An arginine set among acidic and hydrophobic side chains on one helix was the most distinctive residue of this site. The target was a GIY-YIG nuclease family protein from unclassified Lachnospiraceae, and the binder was a 94-residue minibinder.

Target sequence: MNLSPNCFVDETIKHPDKVIDKLNKGKLLKGYYLVSYNDALGRLEIISSRMFLQKYFREQTYKVTALLKTQDDAFEYVRCICELSYKKYNEFKAWETIENTVQAEIKAIFDGENE

Starting binder: GRRRRPLSPEQQKVLDEFEEELEKAAEESEGLPEEEKEALYEKAILKGAEEAKKFSDPAKRDRLVRRMKTVFLRIVFEPPKLSAKLFGFFLRQS

That arginine, target Arg79, lay against helix 3 of the binder. Every complex was predicted, and effects on binding were read from computed interface scores rather than measured. Each design was compared with the parent sequence, the best up to that point, and only an improvement replaced it.

## Design 1: position 69

The mutation p.Lys69Ala shortened a helix 3 lysine that lay against target Arg79 and formed a salt bridge with target Glu83. The modelled interaction got weaker. Alanine still touched Arg79, so the missing charge pair was the likely cost.

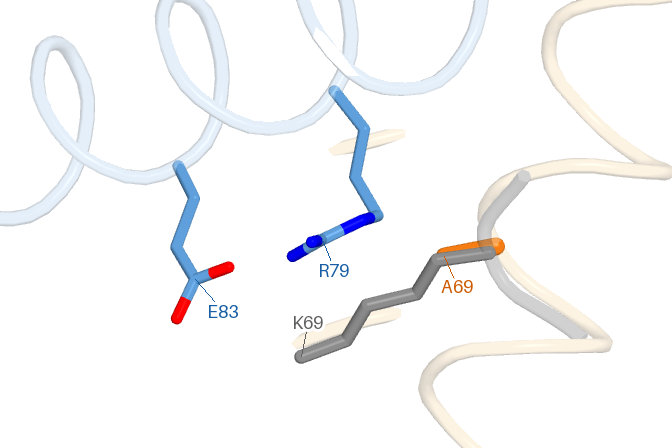
The p.Lys69Ala site, with the old side chain in gray, the new one in orange, and target Arg79 and Glu83 in blue. Throughout, dashed lines are the polar contacts of just the one model drawn; a bond that most other predictions lack is treated as absent in the text.

## Design 2: position 4

In the binder's N-terminal loop, p.Arg4Lys replaced an arginine paired with target Asp72 and Glu76. The score was essentially unchanged. Lysine kept both salt bridges, suggesting that either positive side chain could serve.

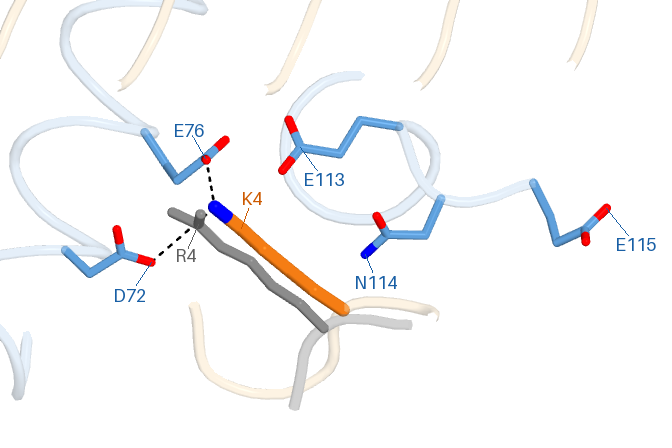
The p.Arg4Lys site with target Asp72 and Glu76.

## Design 3: positions 65, 69 and 74

Helix 3 received p.Val65Ala, p.Lys69Leu and p.Arg74Gly. Val65 had no consistent partner, Lys69 met target Arg79 and Glu83, and Arg74 rested on target Phe75. This design was expected to be a much weaker binder. It could not be placed reliably on the target. Lost contacts or a helix loosened by glycine were plausible causes, but no single mutation could be blamed.

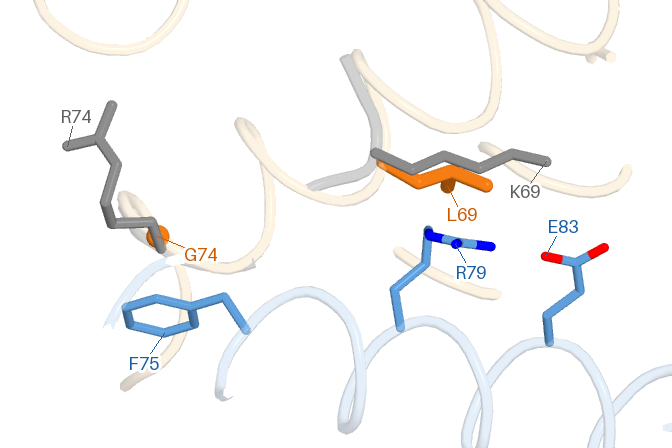
The mutations p.Lys69Leu and p.Arg74Gly with target Phe75, Arg79 and Glu83.

## Design 4: positions 2, 63 and 74

The mutations p.Arg2Ser, p.Arg63His and p.Arg74Glu replaced arginines that respectively grazed target Asn114, grazed Glu113 and rested on Phe75. The result was inferior by the score. Its binding geometry was uncertain, though removing positive charge may have suited this acidic surface poorly.

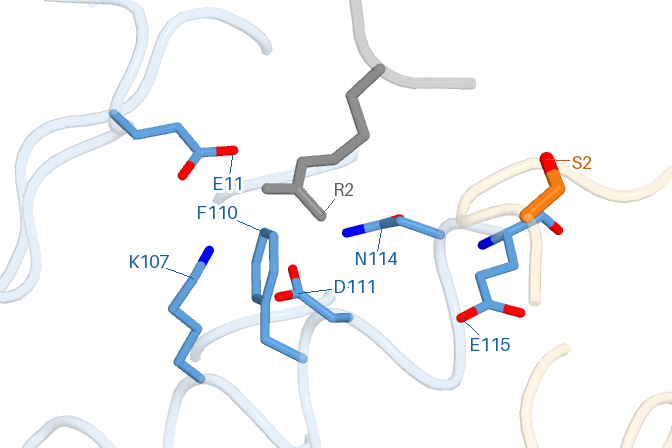
The p.Arg2Ser site, overlaid on the parent's pose, near target Phe110, Asp111 and Asn114.

## Design 5: position 83

On binder helix 4, p.Ser83Met replaced a serine with no lasting target contact. The mutation was expected to help and was carried forward. Methionine reached target Cys82 and Phe92, probably covering a hydrophobic patch that serine left open. Elsewhere, binder Arg4 lost its salt bridge to target Glu76.

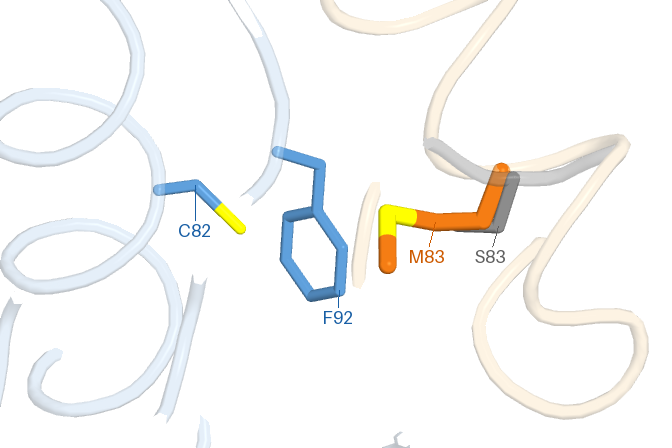
The p.Ser83Met site with target Cys82 and Phe92.

## Design 6: position 78

In the loop before binder helix 4, p.Glu78Asp shortened a glutamate that only brushed target Arg43. The modelled interaction got stronger, and this became the parent sequence. Aspartate formed a salt bridge with that strand arginine, perhaps because the shorter chain positioned the charge better. Binder Arg4 also regained its pairing with target Glu76.

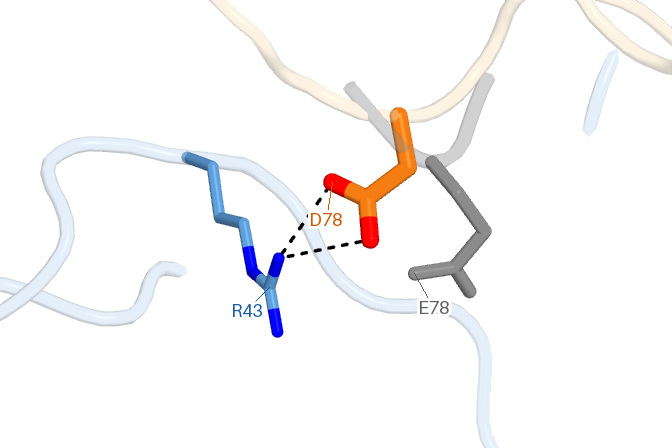
The p.Glu78Asp site with target Arg43.

## Design 7: position 67

The helix 3 mutation p.Arg67Ser removed an arginine in marginal contact with target Glu76. By the score, the design was far inferior. Serine made no persistent contact, but so small a local change did not explain so large a drop.

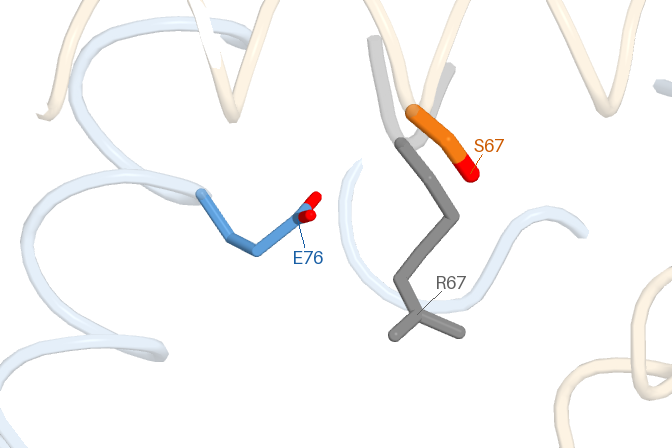
The p.Arg67Ser site with target Glu76.

## Design 8: position 5

With p.Arg5Lys, a loop arginine lying against target Glu115 became lysine. The swap was expected to hurt greatly. Lysine scarcely reached Glu115, while binder Arg2 gained a salt bridge to target Asp111. These contacts left the size of the loss unexplained.

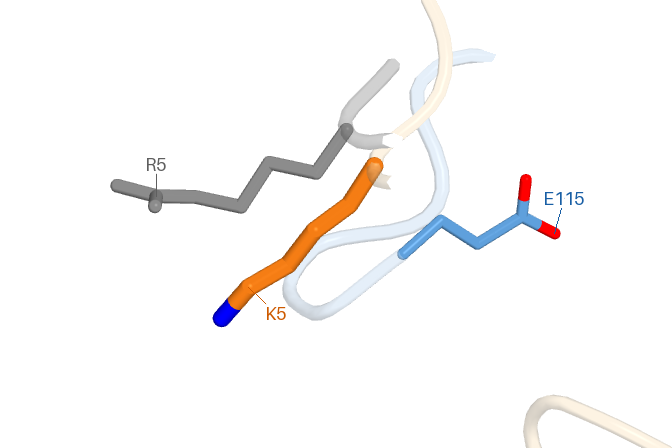
The p.Arg5Lys site with target Glu115.

## Design 9: positions 5, 70 and 72

Here p.Arg5Lys came with p.Thr70Val and p.Phe72Leu in helix 3. Arg5 touched target Glu115, Thr70 touched target Phe75 and hydrogen-bonded to Glu76, and Phe72 had no regular partner. The combination was superior by the score, and all three mutations were kept.

Lys5 held on to target Glu115, Val70 lay against target Glu76 and Arg79, and Leu72 stayed off the interface. Binder Lys69 added packing against target Glu83, while binder Arg4 lost its bridge to target Asp72. Since p.Arg5Lys alone had scored badly, one or both helix mutations presumably offset or altered its effect.

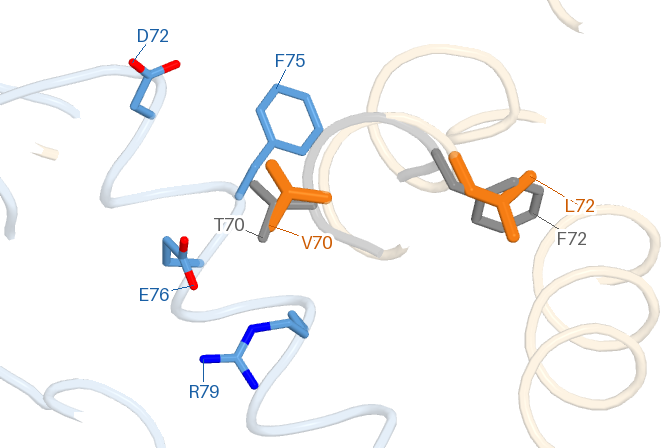
The mutations p.Thr70Val and p.Phe72Leu with target Asp72, Phe75, Glu76 and Arg79.

## Design 10: positions 4, 5 and 63

This design combined p.Arg4Lys, p.Lys5Arg and p.Arg63Lys. Arg4 paired with target Glu76, sat near the like charge of Arg79, and hydrogen-bonded to the target backbone at Phe110 and Asp111. Lys5 touched target Glu115, and Arg63 skimmed target Glu113. Predicted binding stayed about level. Lys4 kept the salt bridge without the backbone bonds, Arg5 made only faint contact, and Lys63 made none that lasted. Preserving every charge may have been enough here.

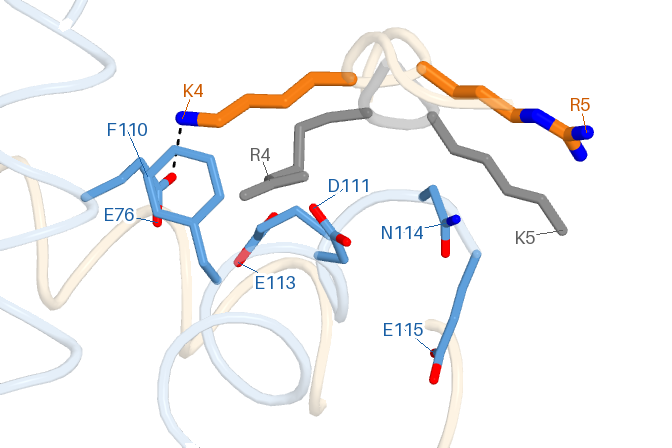
The mutations p.Arg4Lys and p.Lys5Arg with target Glu76, Phe110, Asp111 and Glu115.

## Design 11: positions 73, 77 and 84

The mutations were p.Leu73Met, p.Phe77Asn and p.Ala84Phe. Leu73 met target Val78 and Arg79, and the loop residue Phe77 nestled among target Leu44, Glu45, Ile46, Phe75 and Val78. Ala84 touched target Phe92 and made a backbone hydrogen bond to target Tyr86. The modelled interaction became much weaker.

Met73 and Phe84 kept their contacts and added others, but Asn77 disengaged, and binder Asp78 lost its bridge to target Arg43. Taking the aromatic ring from a largely hydrophobic patch was the likeliest cause, although that mutation was not isolated.

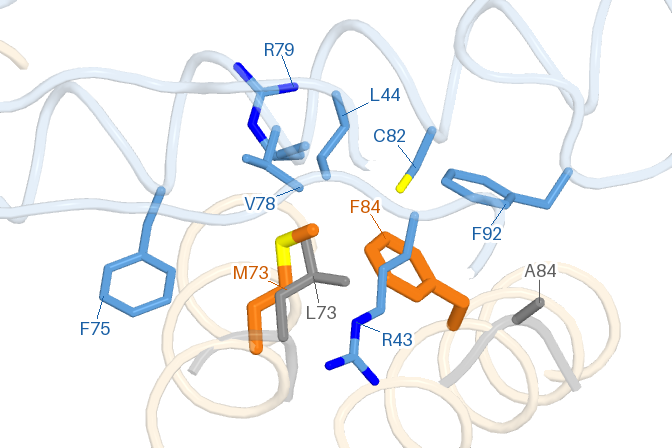
The mutations p.Ala84Phe and p.Leu73Met with target Phe75, Val78, Arg79, Cys82 and Phe92.

## Design 12: positions 66, 77 and 83

Next came p.Arg66Tyr, p.Phe77Tyr and p.Met83Glu. Arg66 lay against target Arg79 despite their shared charge, Phe77 occupied the patch around target Ile46, and Met83 covered target Cys82 and Phe92. A far weaker binder was expected. No dependable arrangement emerged, so it remained a conjecture that a hydroxyl and a carboxylate fitted the nonpolar surfaces badly.

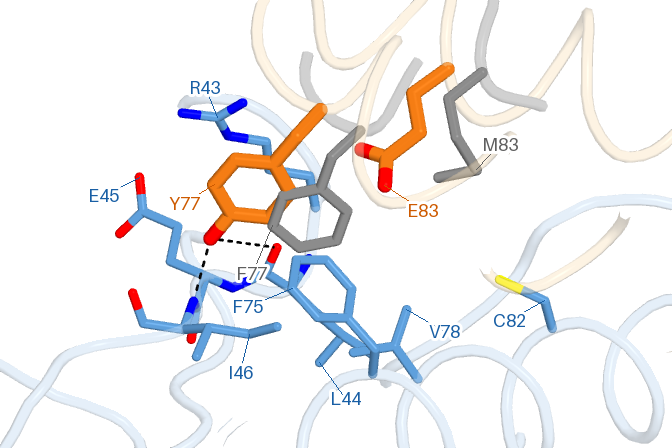
The mutations p.Phe77Tyr and p.Met83Glu with target Leu44, Ile46, Phe75, Val78 and Cys82.

## Design 13: position 5

The mutation p.Lys5Gln neutralized the loop lysine beside target Glu115. It made no appreciable difference to the score, so lysine stayed. Glutamine kept the contact and hydrogen-bonded to the Glu115 backbone, possibly making up for the lost charge.

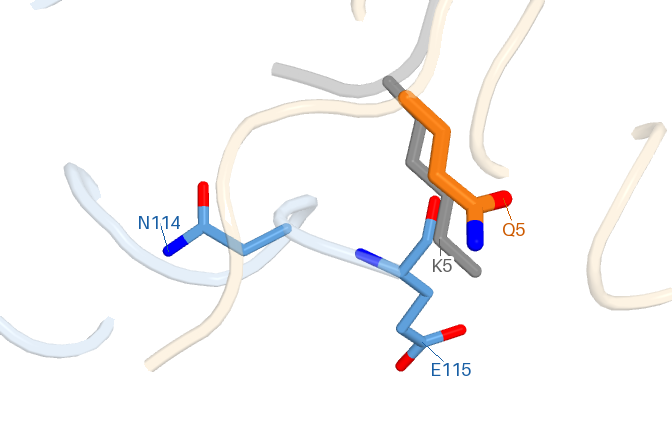
The p.Lys5Gln site with target Asn114 and Glu115.

## Design 14: positions 69, 70 and 73

Along helix 3, p.Lys69Leu, p.Val70Thr and p.Leu73Val changed residues that all touched target Arg79 and respectively met target Glu83, Glu76 and Val78. The design was expected to be a stronger binder and became the parent sequence.

The binder shifted, with all three positions still against Arg79. The restored Thr70 hydrogen-bonded to target Glu76 and Arg79. Binder Arg66 reached target Ile109 and took over the salt bridge to Glu83, which may explain why Lys69 was dispensable here but not in design 1. Binder Phe77 and Met83 each lost some packing. The gain could be assigned only to the combination.

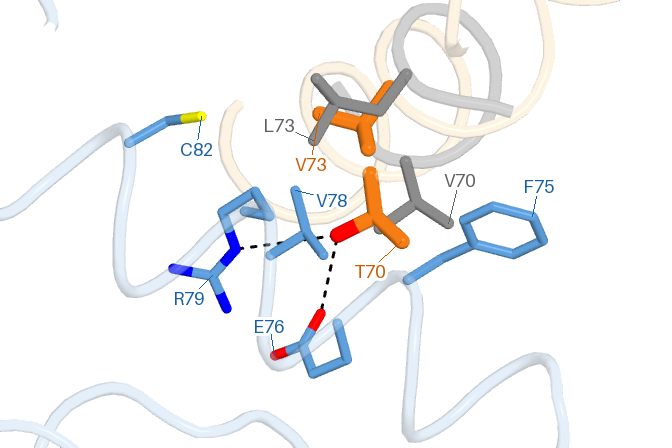
The mutations p.Val70Thr and p.Leu73Val with target Phe75, Glu76, Val78 and Arg79.

## Design 15: position 87

On helix 4, p.Phe87Lys replaced a ring lying across target Arg79, Cys82, Glu83 and Tyr86. The modelled interaction weakened sharply. Lysine retained only Tyr86, and the binder moved, giving up contacts with target Ile109, Phe110 and Asp111. A flexible, charged chain probably could not replace the ring's broad surface.

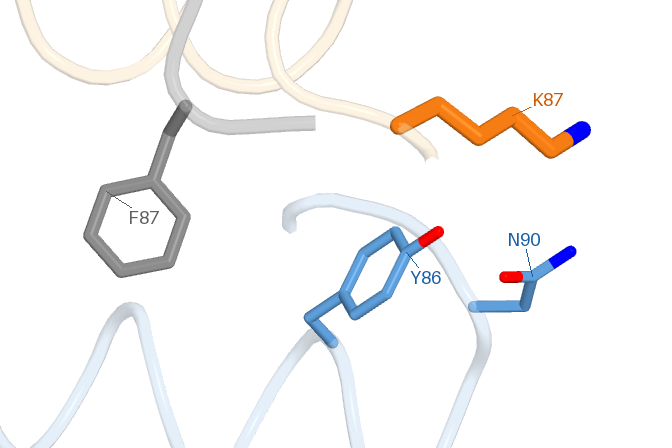
The p.Phe87Lys site, with the parent overlaid on the new pose, near target Tyr86 and Asn90.

## Design 16: position 77

The mutation p.Phe77Met changed the loop ring that now touched target Ile46, Phe75 and Val78. The design was inferior by the score. Methionine kept those partners and added target Leu44, so local contacts did not explain the decline. The ring's shape may have mattered, as may the contacts lost elsewhere with target Ile109 and Asp111.

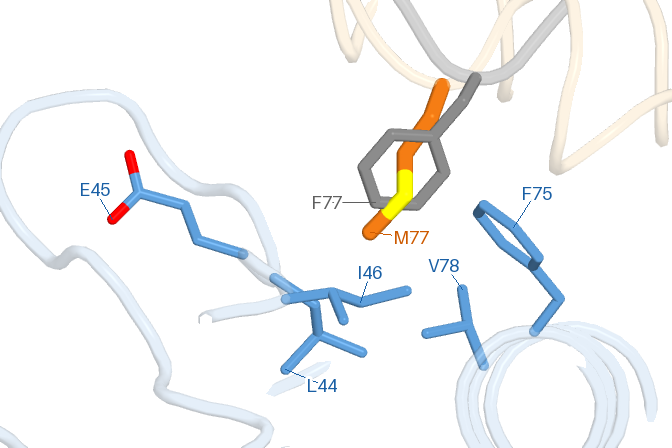
The p.Phe77Met site with target Leu44, Ile46, Phe75 and Val78.

## What the predictions favored

Design 14 was the best overall, far superior to the start by the score and with a confidently predicted interface. It carried p.Arg5Lys, p.Lys69Leu, p.Phe72Leu, p.Leu73Val, p.Glu78Asp and p.Ser83Met.

Final binder: GRRRKPLSPEQQKVLDEFEEELEKAAEESEGLPEEEKEALYEKAILKGAEEAKKFSDPAKRDRLVRRMLTVLVRIVFDPPKLMAKLFGFFLRQS

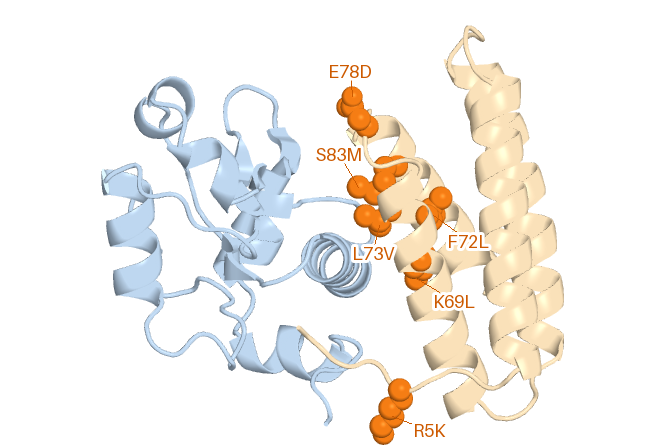
The whole final complex, with the target in pale blue, the binder in pale orange, and side chains that differ from the start as orange spheres.

The predictions favored hydrophobic anchors on the binder: phenylalanine at 77 against target Ile46, Phe75 and Val78, methionine at 83 on target Cys82, and phenylalanine at 87 between target Arg79 and Tyr86. Around Arg79, binder Leu69, Thr70 and Val73 were favored as a set, combining aliphatic packing with hydrogen bonds. The preferred charges were a short acid at binder 78 for target Arg43, a positive partner for target Glu83 from binder 66 or 69, and arginine rather than serine at binder 67.

The predictions argued against polar or charged replacements for the anchors, methionine at binder 77, and leaving target Glu83 unpaired. Binder Arg74 looked worth keeping, though it was changed only in combinations. The binder's N-terminal loop gave less consistent guidance: position 4 accepted lysine, while the effect at position 5 depended on the rest of the sequence.